# Side-chain requirements of a minibinder for a Planctomycetaceae Mrr domain

A surface that mixes charged side chains, exposed backbone and small apolar patches is difficult to cover, because each polar group that loses water needs a suitable partner in return. This was the problem posed by the restriction endonuclease type IV Mrr domain-containing protein from Planctomycetaceae, here the target of a 93-residue helical minibinder. All structures and binding changes described were predicted by computation, not observed.

Target sequence: MKEEPTQKHDSDSSEQRAAESEILAALEQKWGVQFGEDGPDIDQHVRLDGFADGETPTCVEIWAHQGRAKGGQIGKVMKDLCKLLLVEKLLGKACRKVFAVCDEAAIAFLQNSWQGRFAEEYGIELLVAEISDDARQRVCSAQQRQFR

Starting binder sequence: HIFDRLSPEDREEVARLQRERHEAQRRGDRAAALRAAKREWRVELRADPAEFLHEVLDDEDDDPEFGAEQADGLAKLFDDEAEFRRALRAYRQ

The two are predicted to dock like this:
């Protein structure tokens, strides 16, 4: 039962990871922090897209998505929001918690959903980061191949 | 998919608005990017209200309470809220 594995979507994953790297670099410049290769060393099953240690650690999860959110994608967002809270809890100190997207269309829908309300209530910043046109086009193409 | 329900003319308009949004983002103009996004959604809403609302409100678990709560939040994104609410009423029936 080798299922297709098409569930891996390797090229989609590659394009989204490239966009995530651009987002992290933009945030490093904006905030003057450096996201290390080593995430918070608190649990091998809990990893962040970006982590910068410090007096108030910065914890980042990224959704490199173009266009408005669709209903089915909201569950994925909640997993990332919960992970930010879990890391803060396990570190035992207040963290700057950020959920970053790369398209105004996505953030607008998120901010007007109950998941956005959840983020607000738990002190998770929702923000839009810049990416290159090349990265944006690659993400758009990958999403079209997924029919979403 | 709402894209499959768009006329060729509406597809061209949506593509133009998407380019406008991306250009605005490139120059850092978030307000212009949001305005272009709102126009894009209005084209989609007018072309096929039921399909548009299905895409933005559908939860894979089909939770009706989730859909209703989401719709009330989204109405604020539309300049013509009455138009959105009329479409929503028809969708709920």
């Amino acid at each position: 039962m080798k299922e297709e594995p098409t569930q891996k979507h390797d090229s989609d994953s590659s394009e989204q990871r490239a966009a995530e790297s651009e987002i992290l670099a933009a945030l490093e410049q904006k905030w003057g922090v450096q996201f290390g290769e080593d995430g918070p060393d608190i649990d091998q099953h809990v990893r962040l897209d970006g982590f910068a240690d410090g007096e108030t650690p910065t914890c980042v999860e990224i959704w490199a998505h173009q266009g408005r959110a669709k209903g089915g994608q909201i569950g994925k967002v909640m997993k990332d929001l919960c992970k930010l809270l879990l890391v803060e809890k396990l570190l035992g100190k207040a963290c700057r918690k950020v959920f970053a997207v790369c398209d105004e269309a996505a953030i607008a829908f998120l901010q007007n959903s109950w998941q956005g309300r959840f983020a607000e209530e738990y002190g998770i910043e929702l923000l839009v980061a810049e990416i290159s046109d090349d990265a944006r086009q690659r993400v758009c193409s990958a999403q079209q191949r997924q029919f979403r | 998919h709402i894209f499959d329900r768009l006329s060729p003319e509406d597809r061209e308009e949506v593509a133009r608005l998407q380019r406008e949004r991306h250009e605005a983002q490139r120059r850092g103009d978030r307000a212009a990017a949001l305005r272009a996004a709102k126009r894009e959604w209005r084209v989609e809403l007018r072309a096929d209200p039921a399909e548009f609302l299905h895409e933005v409100l559908d939860d894979e678990d089909d939770d009706p309470e989730f859909g209703a709560e989401q719709a009330d939040g989204l109405a604020k994104l539309f300049d013509d809220e009455a138009e959105f609410r009329r479409a929503l009423r028809a969708y709920r029936q």

In the starting model, the binder's first two helices lay against the target's Asp103, Glu104 and Ala105. Its second and third helices met the target's Arg68, and its fourth reached Ile74 and Phe109. Each round mutated the template, meaning the best design up to that point, and was judged against it.

## p.Glu69Ile/p.Arg89Ala

The p.Glu69Ile/p.Arg89Ala variant was predicted to underperform the template by a wide margin, and it could not be placed reliably on the target. The binder's Glu69, in helix 4, had only grazed the target's Trp114, and Arg89, in helix 5, had no persistent contact. These contacts did not explain so large a loss.

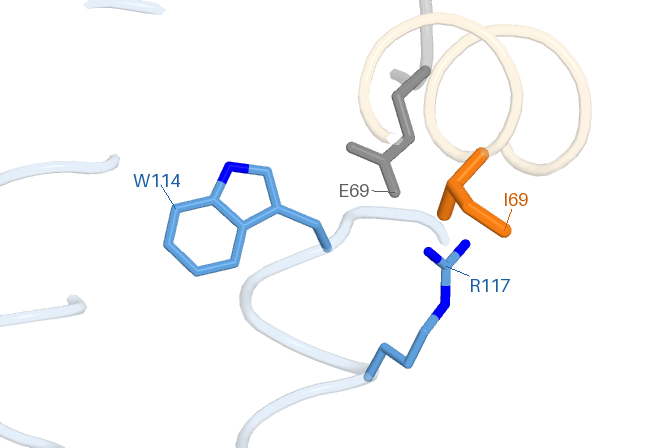
Close-up of p.Glu69Ile overlaid on the template's pose near the target's Trp114 and Arg117, with the old side chain gray, the new one orange and target residues blue. The close-ups each come from a single predicted structure, whose polar contacts are dashed; the discussion ignores those that don't recur across predictions.

## p.Ile2Lys/p.Glu44Pro

Following p.Ile2Lys/p.Glu44Pro, the target was expected to be bound far worse, and no dependable pose emerged. The binder's Ile2 had brushed the target's Arg68, while Glu44, in helix 2, had formed a salt bridge with it. Proline removes that charge and tends to disrupt helices, and lysine might have repelled the arginine, so either could have contributed.

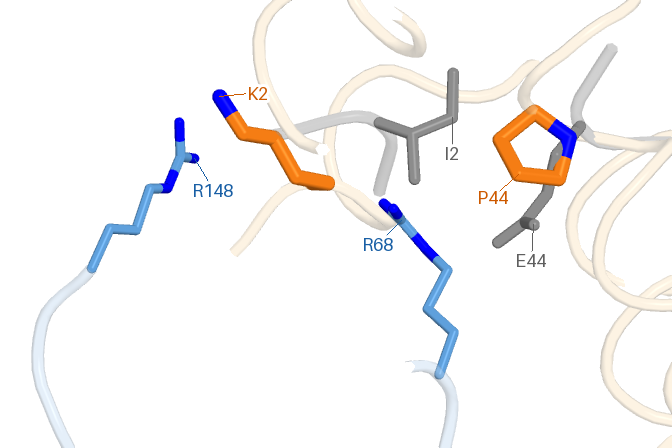
Close-up of p.Ile2Lys/p.Glu44Pro with the target's Arg68 and Arg148.

## p.Gln70His

Of the template and the p.Gln70His variant, the better predicted binder was the variant. In helix 4, glutamine had made only glancing contact with the target's Phe109, Ser113 and Gln115, whereas histidine packed against Ile74. Its flat ring probably suited that apolar side chain better than a flexible amide had. The variant became the template.

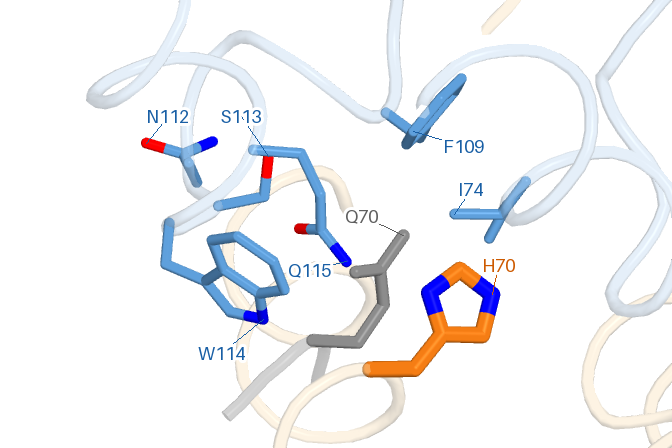
Close-up of p.Gln70His with the target's Ile74, Phe109, Ser113 and Gln115.

## p.Arg30Gln/p.Glu44Leu

With p.Arg30Gln/p.Glu44Leu, predicted affinity worsened sharply, and the binding mode became uncertain. The binder's Arg30 and Glu44, both in helix 2, had been paired with the target's Glu104 and Arg68, respectively. Neutral replacements could sustain neither salt bridge, although their separate costs were unknown.

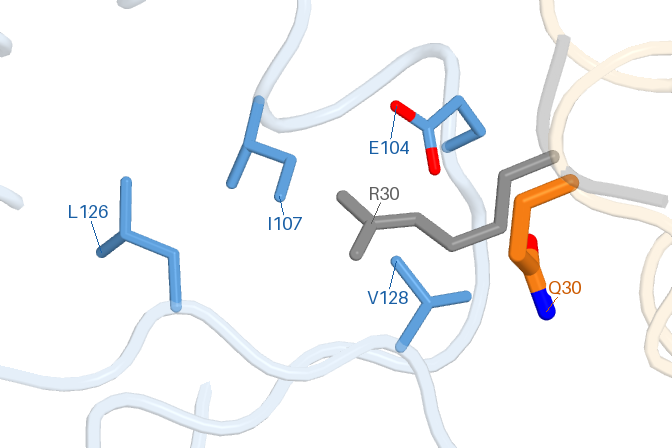
Close-up of p.Arg30Gln overlaid on the template's pose, with the target's Glu104, Leu126 and Val128.

## p.Phe52Met/p.Asp58Asn/p.Leu77Gln

The p.Phe52Met/p.Asp58Asn/p.Leu77Gln variant was modelled as binding less tightly than the template. Methionine still lay against the target's Arg68, and the binder's loop residue 58 remained marginal. Residue 77, in helix 4, moved from the target's Ala108 to Gln111. Elsewhere, the binder's Phe66 left Ile74, while its Arg30 gained contact with Val128 and the Leu126 backbone. Poorer apolar packing may have outweighed that gain.

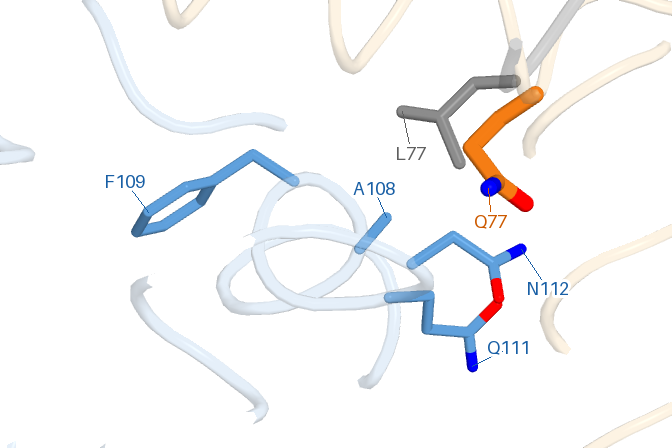
Close-up of p.Leu77Gln with the target's Ala108, Phe109, Gln111 and Asn112.

## p.Gln25Asp/p.Asp58Arg

The p.Gln25Asp/p.Asp58Arg variant fell far short of the template in the prediction, and its pose shifted. The binder's Gln25, in helix 1, had rested on the target's Asp103 and hydrogen-bonded to the Glu104 backbone. Aspartate, shorter and probably repelled by these acids, ended up grazing Trp114. Arg58 found the target's Asp43 and His45, but the binder's Val56 lost its backbone hydrogen bond to Gly71. A new salt bridge was thus no guarantee of improvement.

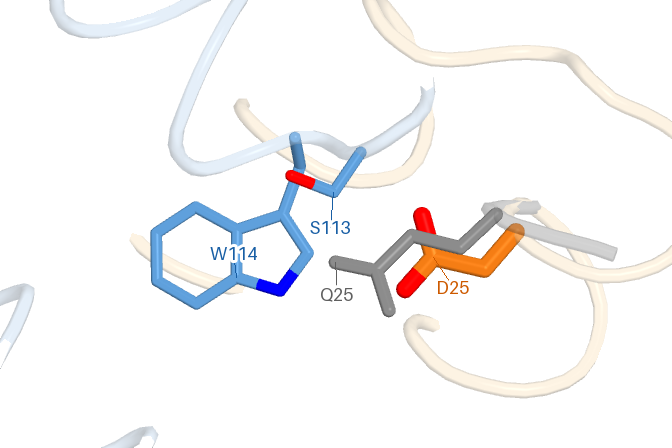
Close-up of p.Gln25Asp with the earlier binder overlaid on the new pose, near the target's Ser113 and Trp114.

## p.Ala37Val

Following p.Ala37Val, the target was expected to be bound about as well as before. The larger side chain, in helix 2, packed on the target's Ala105, which alanine had scarcely reached, but the binder's Trp41 lost that contact. The binder's Leu34 also gained Ala108, and its Arg30 again reached Leu126 and Val128. Packing seemed to have been redistributed without net benefit, and the template was retained.

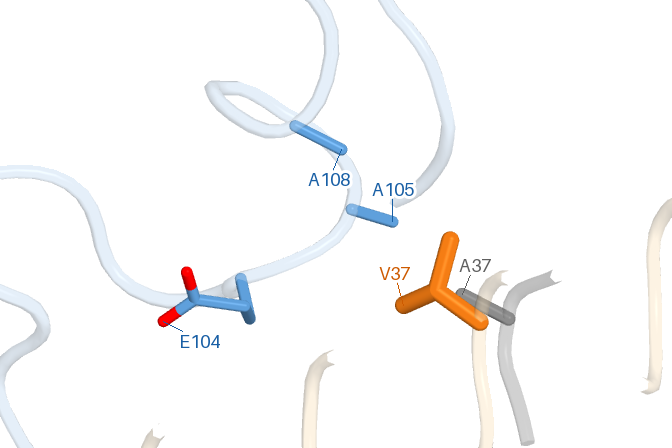
Close-up of p.Ala37Val with the target's Glu104, Ala105 and Ala108.

## p.His22Tyr/p.Ala37Val/p.Phe66Gln

Between the template and p.His22Tyr/p.Ala37Val/p.Phe66Gln, the prediction favored the variant. Tyr22, in helix 1, kept histidine's contact with the target's Arg136, and Val37 brought the same added packing as before. The binder's residue 66 exchanged packing on Ile74 for a hydrogen bond to the backbone of the target's Gly71, which Val56 relinquished. An amide suits such exposed backbone.

Since Val37 alone had been neutral, Tyr22, Gln66 or the combination probably accounted for the gain. All three mutations were carried forward.

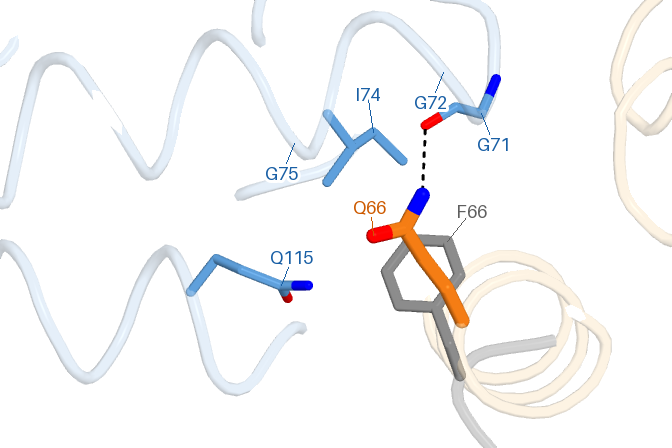
Close-up of p.Phe66Gln with the target's Gly71, Gly72 and Ile74.

## p.Arg26Asn/p.Phe52Tyr

With p.Arg26Asn/p.Phe52Tyr, predicted affinity improved. The binder's Arg26, in helix 1, had formed salt bridges with the target's Glu130 and Asp133, but had also lain near the like-charged Arg136. Asparagine gave up attraction and repulsion alike, only skimming Glu130. Tyr52, in helix 3, kept an aromatic ring against the target's Arg68, and the binder's Gln66 gained packing on Ile74. This round could not separate the two mutations, and both entered the template.

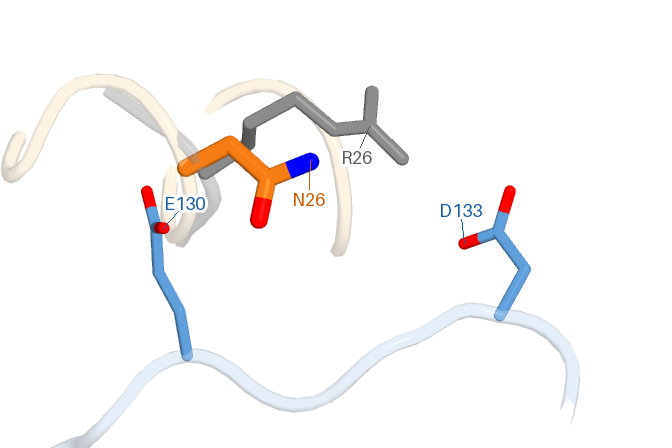
Close-up of p.Arg26Asn with the target's Glu130 and Asp133.

## p.His70Ala

The p.His70Ala variant was predicted to bind much less tightly than the template. The binder's histidine had packed against the target's Lys70 and Ile74. Alanine hardly reached Ile74, and the binder's Gln66 lost its packing there too. Together with the earlier glutamine, this suggested that the position needed a ring's bulk and shape.

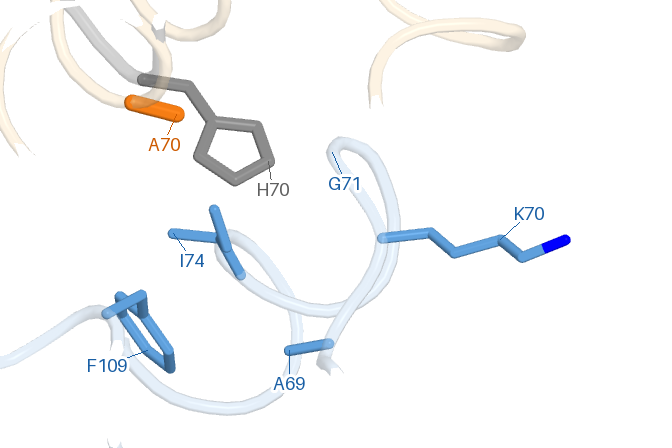
Close-up of p.His70Ala with the target's Lys70, Gly71 and Ile74.

## p.Ala33Lys

In the model, p.Ala33Lys underperformed the template severely and yielded no trustworthy pose. The binder's Ala33, in helix 2, had sat directly against the target's Glu104. Although lysine complements that charge, there was probably no room for so long a side chain.

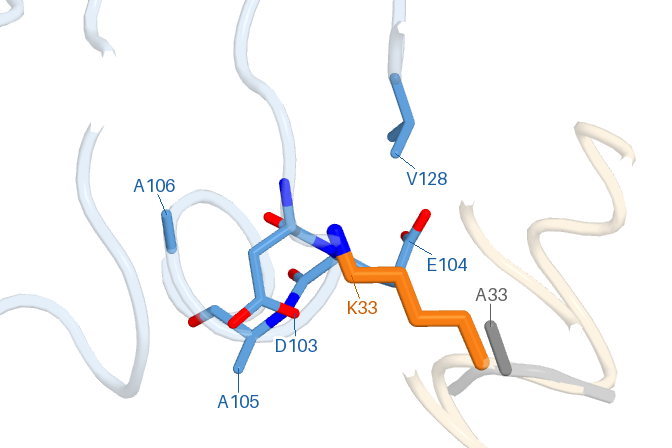
Close-up of p.Ala33Lys overlaid on the template's pose, with the target's Asp103, Glu104 and Ala105.

## p.Leu17Tyr/p.Tyr22Asp/p.Gln25Tyr

Following p.Leu17Tyr/p.Tyr22Asp/p.Gln25Tyr, all in helix 1, much weaker binding was expected, with no settled pose. The binder's Leu17 had made no lasting contact, but Tyr22 had covered the target's Arg136, and Gln25 had fitted against Asp103, Val128 and the Glu104 backbone. Aspartate offered charge without a ring's packing surface, and tyrosine may have been too bulky for position 25.

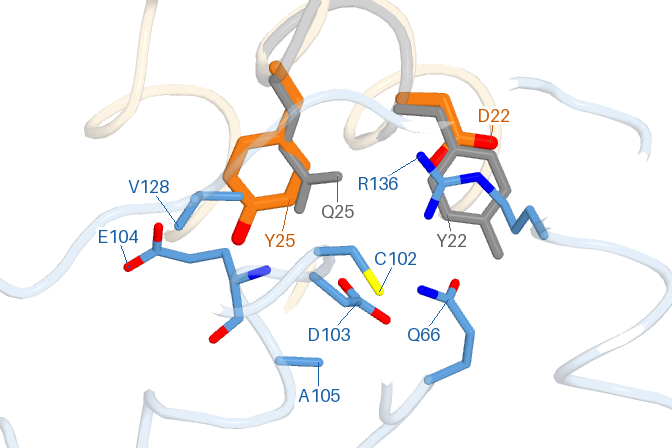
Close-up of p.Gln25Tyr and p.Tyr22Asp overlaid on the template's pose, with the target's Asp103, Glu104, Val128 and Arg136.

## p.Trp41Val/p.Tyr52Ile/p.Glu55Asp

Of the template and p.Trp41Val/p.Tyr52Ile/p.Glu55Asp, the template was by far the better predicted binder, and the variant's placement was unresolved. All three original residues had met the target's Arg68: Trp41 and Tyr52 by packing, Glu55 through a salt bridge. Trp41 had also covered Ala105 and Ala108. Removing both rings and shortening the acid probably dismantled the enclosure around the arginine.

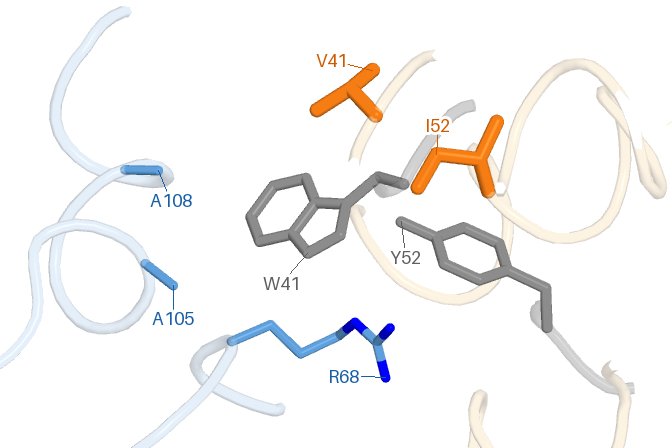
Close-up of p.Trp41Val and p.Tyr52Ile overlaid on the template's pose, with the target's Arg68, Ala105 and Ala108.

## p.Arg30His/p.Glu44Thr

With p.Arg30His/p.Glu44Thr, computed affinity dropped steeply, and the binder adopted a different pose. Its Arg30 had engaged the target's Glu104, Val128 and Leu126 backbone. Histidine instead hydrogen-bonded to the Asn112 backbone and lay against Ser113 and Arg117. Thr44 kept no stable contact in place of the Arg68 salt bridge. The lost charge pairs may have helped fix the binder's orientation.

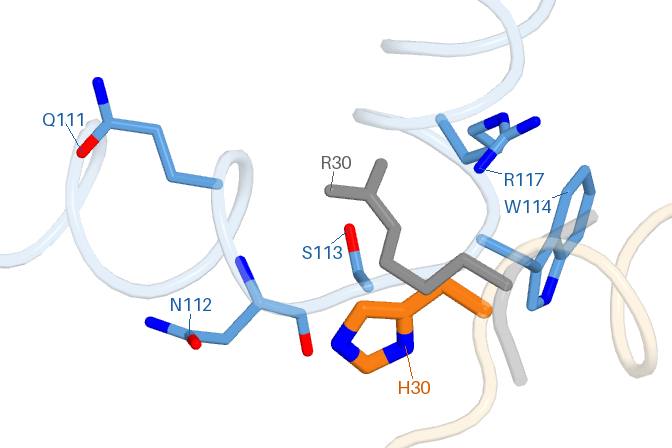
Close-up of p.Arg30His with the earlier binder overlaid on the new pose, near the target's Asn112, Ser113 and Arg117.

## p.Gln25Tyr/p.Trp41Leu/p.Asp58Thr

The p.Gln25Tyr/p.Trp41Leu/p.Asp58Thr variant was predicted to bind far less tightly and could not be positioned with confidence. In the template, the binder's Asp58 hydrogen-bonded to the backbone of the target's Gly71 and Gly72. The mutations put this at risk, along with Gln25's bond to Glu104 and tryptophan's broad cover of Arg68, Ala105 and Ala108. No single cause could be assigned.

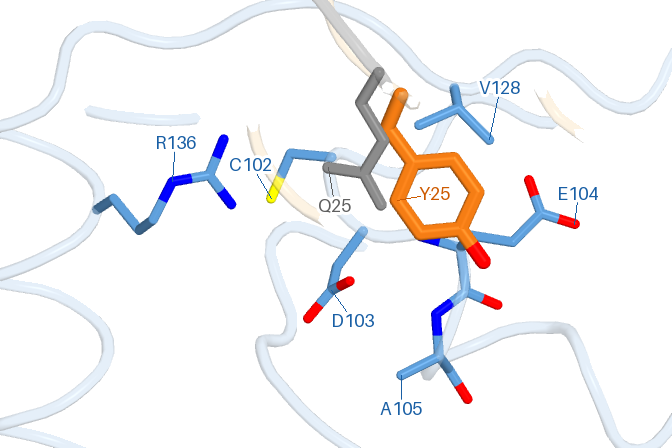
Close-up of p.Gln25Tyr overlaid on the template's pose, with the target's Asp103, Glu104 and Val128.

## p.Arg21Ile/p.Glu55Asp

The p.Arg21Ile/p.Glu55Asp variant performed far below the template in the model, without a credible pose. The binder's Arg21, in helix 1, had formed a salt bridge with the target's Asp103, which isoleucine cannot do. Aspartate preserved the charge of Glu55 but, being one methylene shorter, may have struggled to reach the target's Arg68.

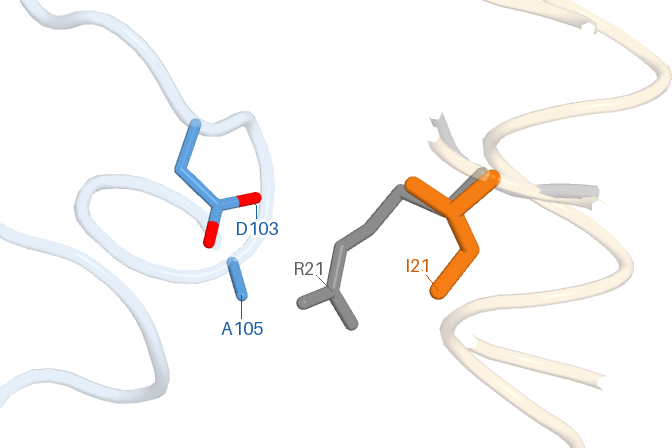
Close-up of p.Arg21Ile overlaid on the template's pose, with the target's Asp103 and Ala105.

## p.Arg30Gln/p.Leu34Tyr/p.Glu44Asn

Following p.Arg30Gln/p.Leu34Tyr/p.Glu44Asn, the target was expected to be bound much more weakly, and the pose was indeterminate. The charges facing the target's Glu104 and Arg68 were again removed together. Tyrosine may also have crowded the space where the binder's Leu34 had packed against Glu104 and Gln111.

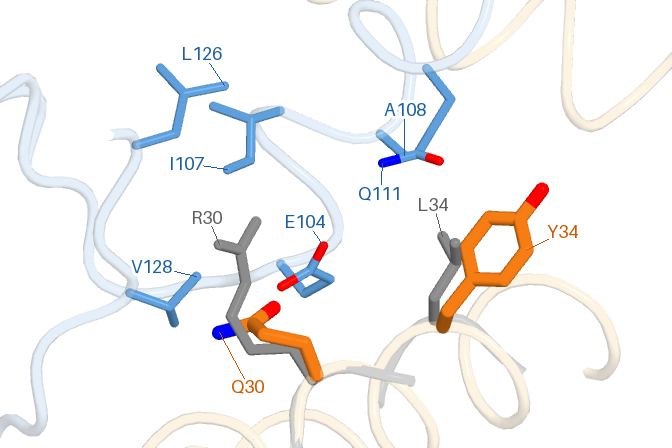
Close-up of p.Leu34Tyr and p.Arg30Gln overlaid on the template's pose, with the target's Glu104, Gln111, Leu126 and Val128.

## p.Asn26Arg

Of the template and the p.Asn26Arg variant, neither was the better predicted binder. The restored arginine packed on the target's Glu130 without recovering its former salt bridges, and the binder's Glu55 added packing on Arg68. This indifference suggested that the earlier gain from p.Arg26Asn/p.Phe52Tyr had come mainly from Tyr52. The template kept Asn26.

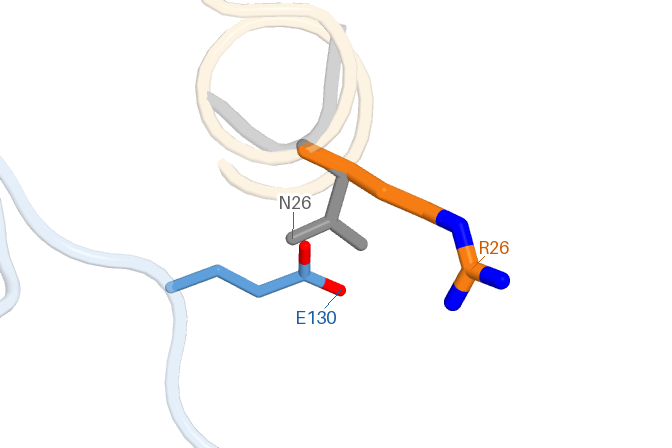
Close-up of p.Asn26Arg with the target's Glu130.

## The resulting design and its interface

The best design overall carried p.His22Tyr/p.Arg26Asn/p.Ala37Val/p.Phe52Tyr/p.Phe66Gln/p.Gln70His. It was predicted to bind far better than the starting design, with a confidently modelled interface.

Final binder sequence: HIFDRLSPEDREEVARLQRERYEAQNRGDRAAALRAVKREWRVELRADPAEYLHEVLDDEDDDPEQGAEHADGLAKLFDDEAEFRRALRAYRQ

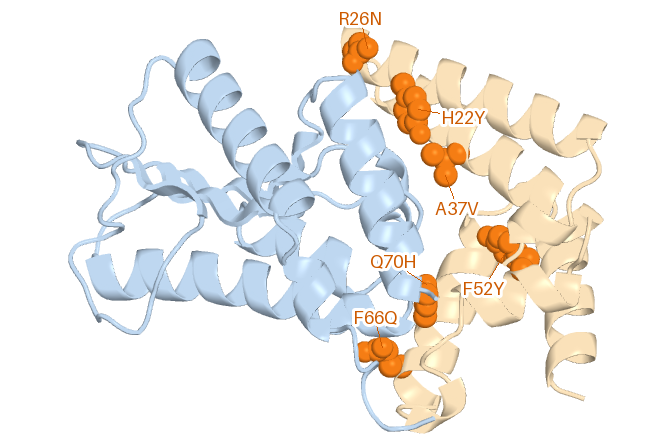
The whole final complex, with the target pale blue, the binder pale orange and side chains that differ from the start as orange spheres.

Around the target's Arg68, the predictions favored aromatic side chains at binder positions 41 and 52, tryptophan and tyrosine respectively, with glutamates at 44 and 55. At the target's acidic Asp103 and Glu104, they favored the binder's Arg21 and Arg30, with Gln25 bonding to the backbone and Leu34 packing alongside. Most of these preferences were inferred from combined mutations.

The most direct evidence concerned binder positions 70, where histidine packed on the target's Lys70 and Ile74, and 33, where alanine fitted against Glu104. The favored design also presented Asp58 and Gln66 to the target's exposed backbone around Gly71, Tyr22 to Arg136 and Leu77 to Ala108. Position 26 tolerated asparagine or arginine, and position 37 alanine or valine.

The predictions argued against a long side chain at binder position 33 or a minimal one at 70. Less directly, they disfavored an acid or a bulky ring at 25, smaller residues around the target's Arg68, and removal of the charges at 21, 30 and 44.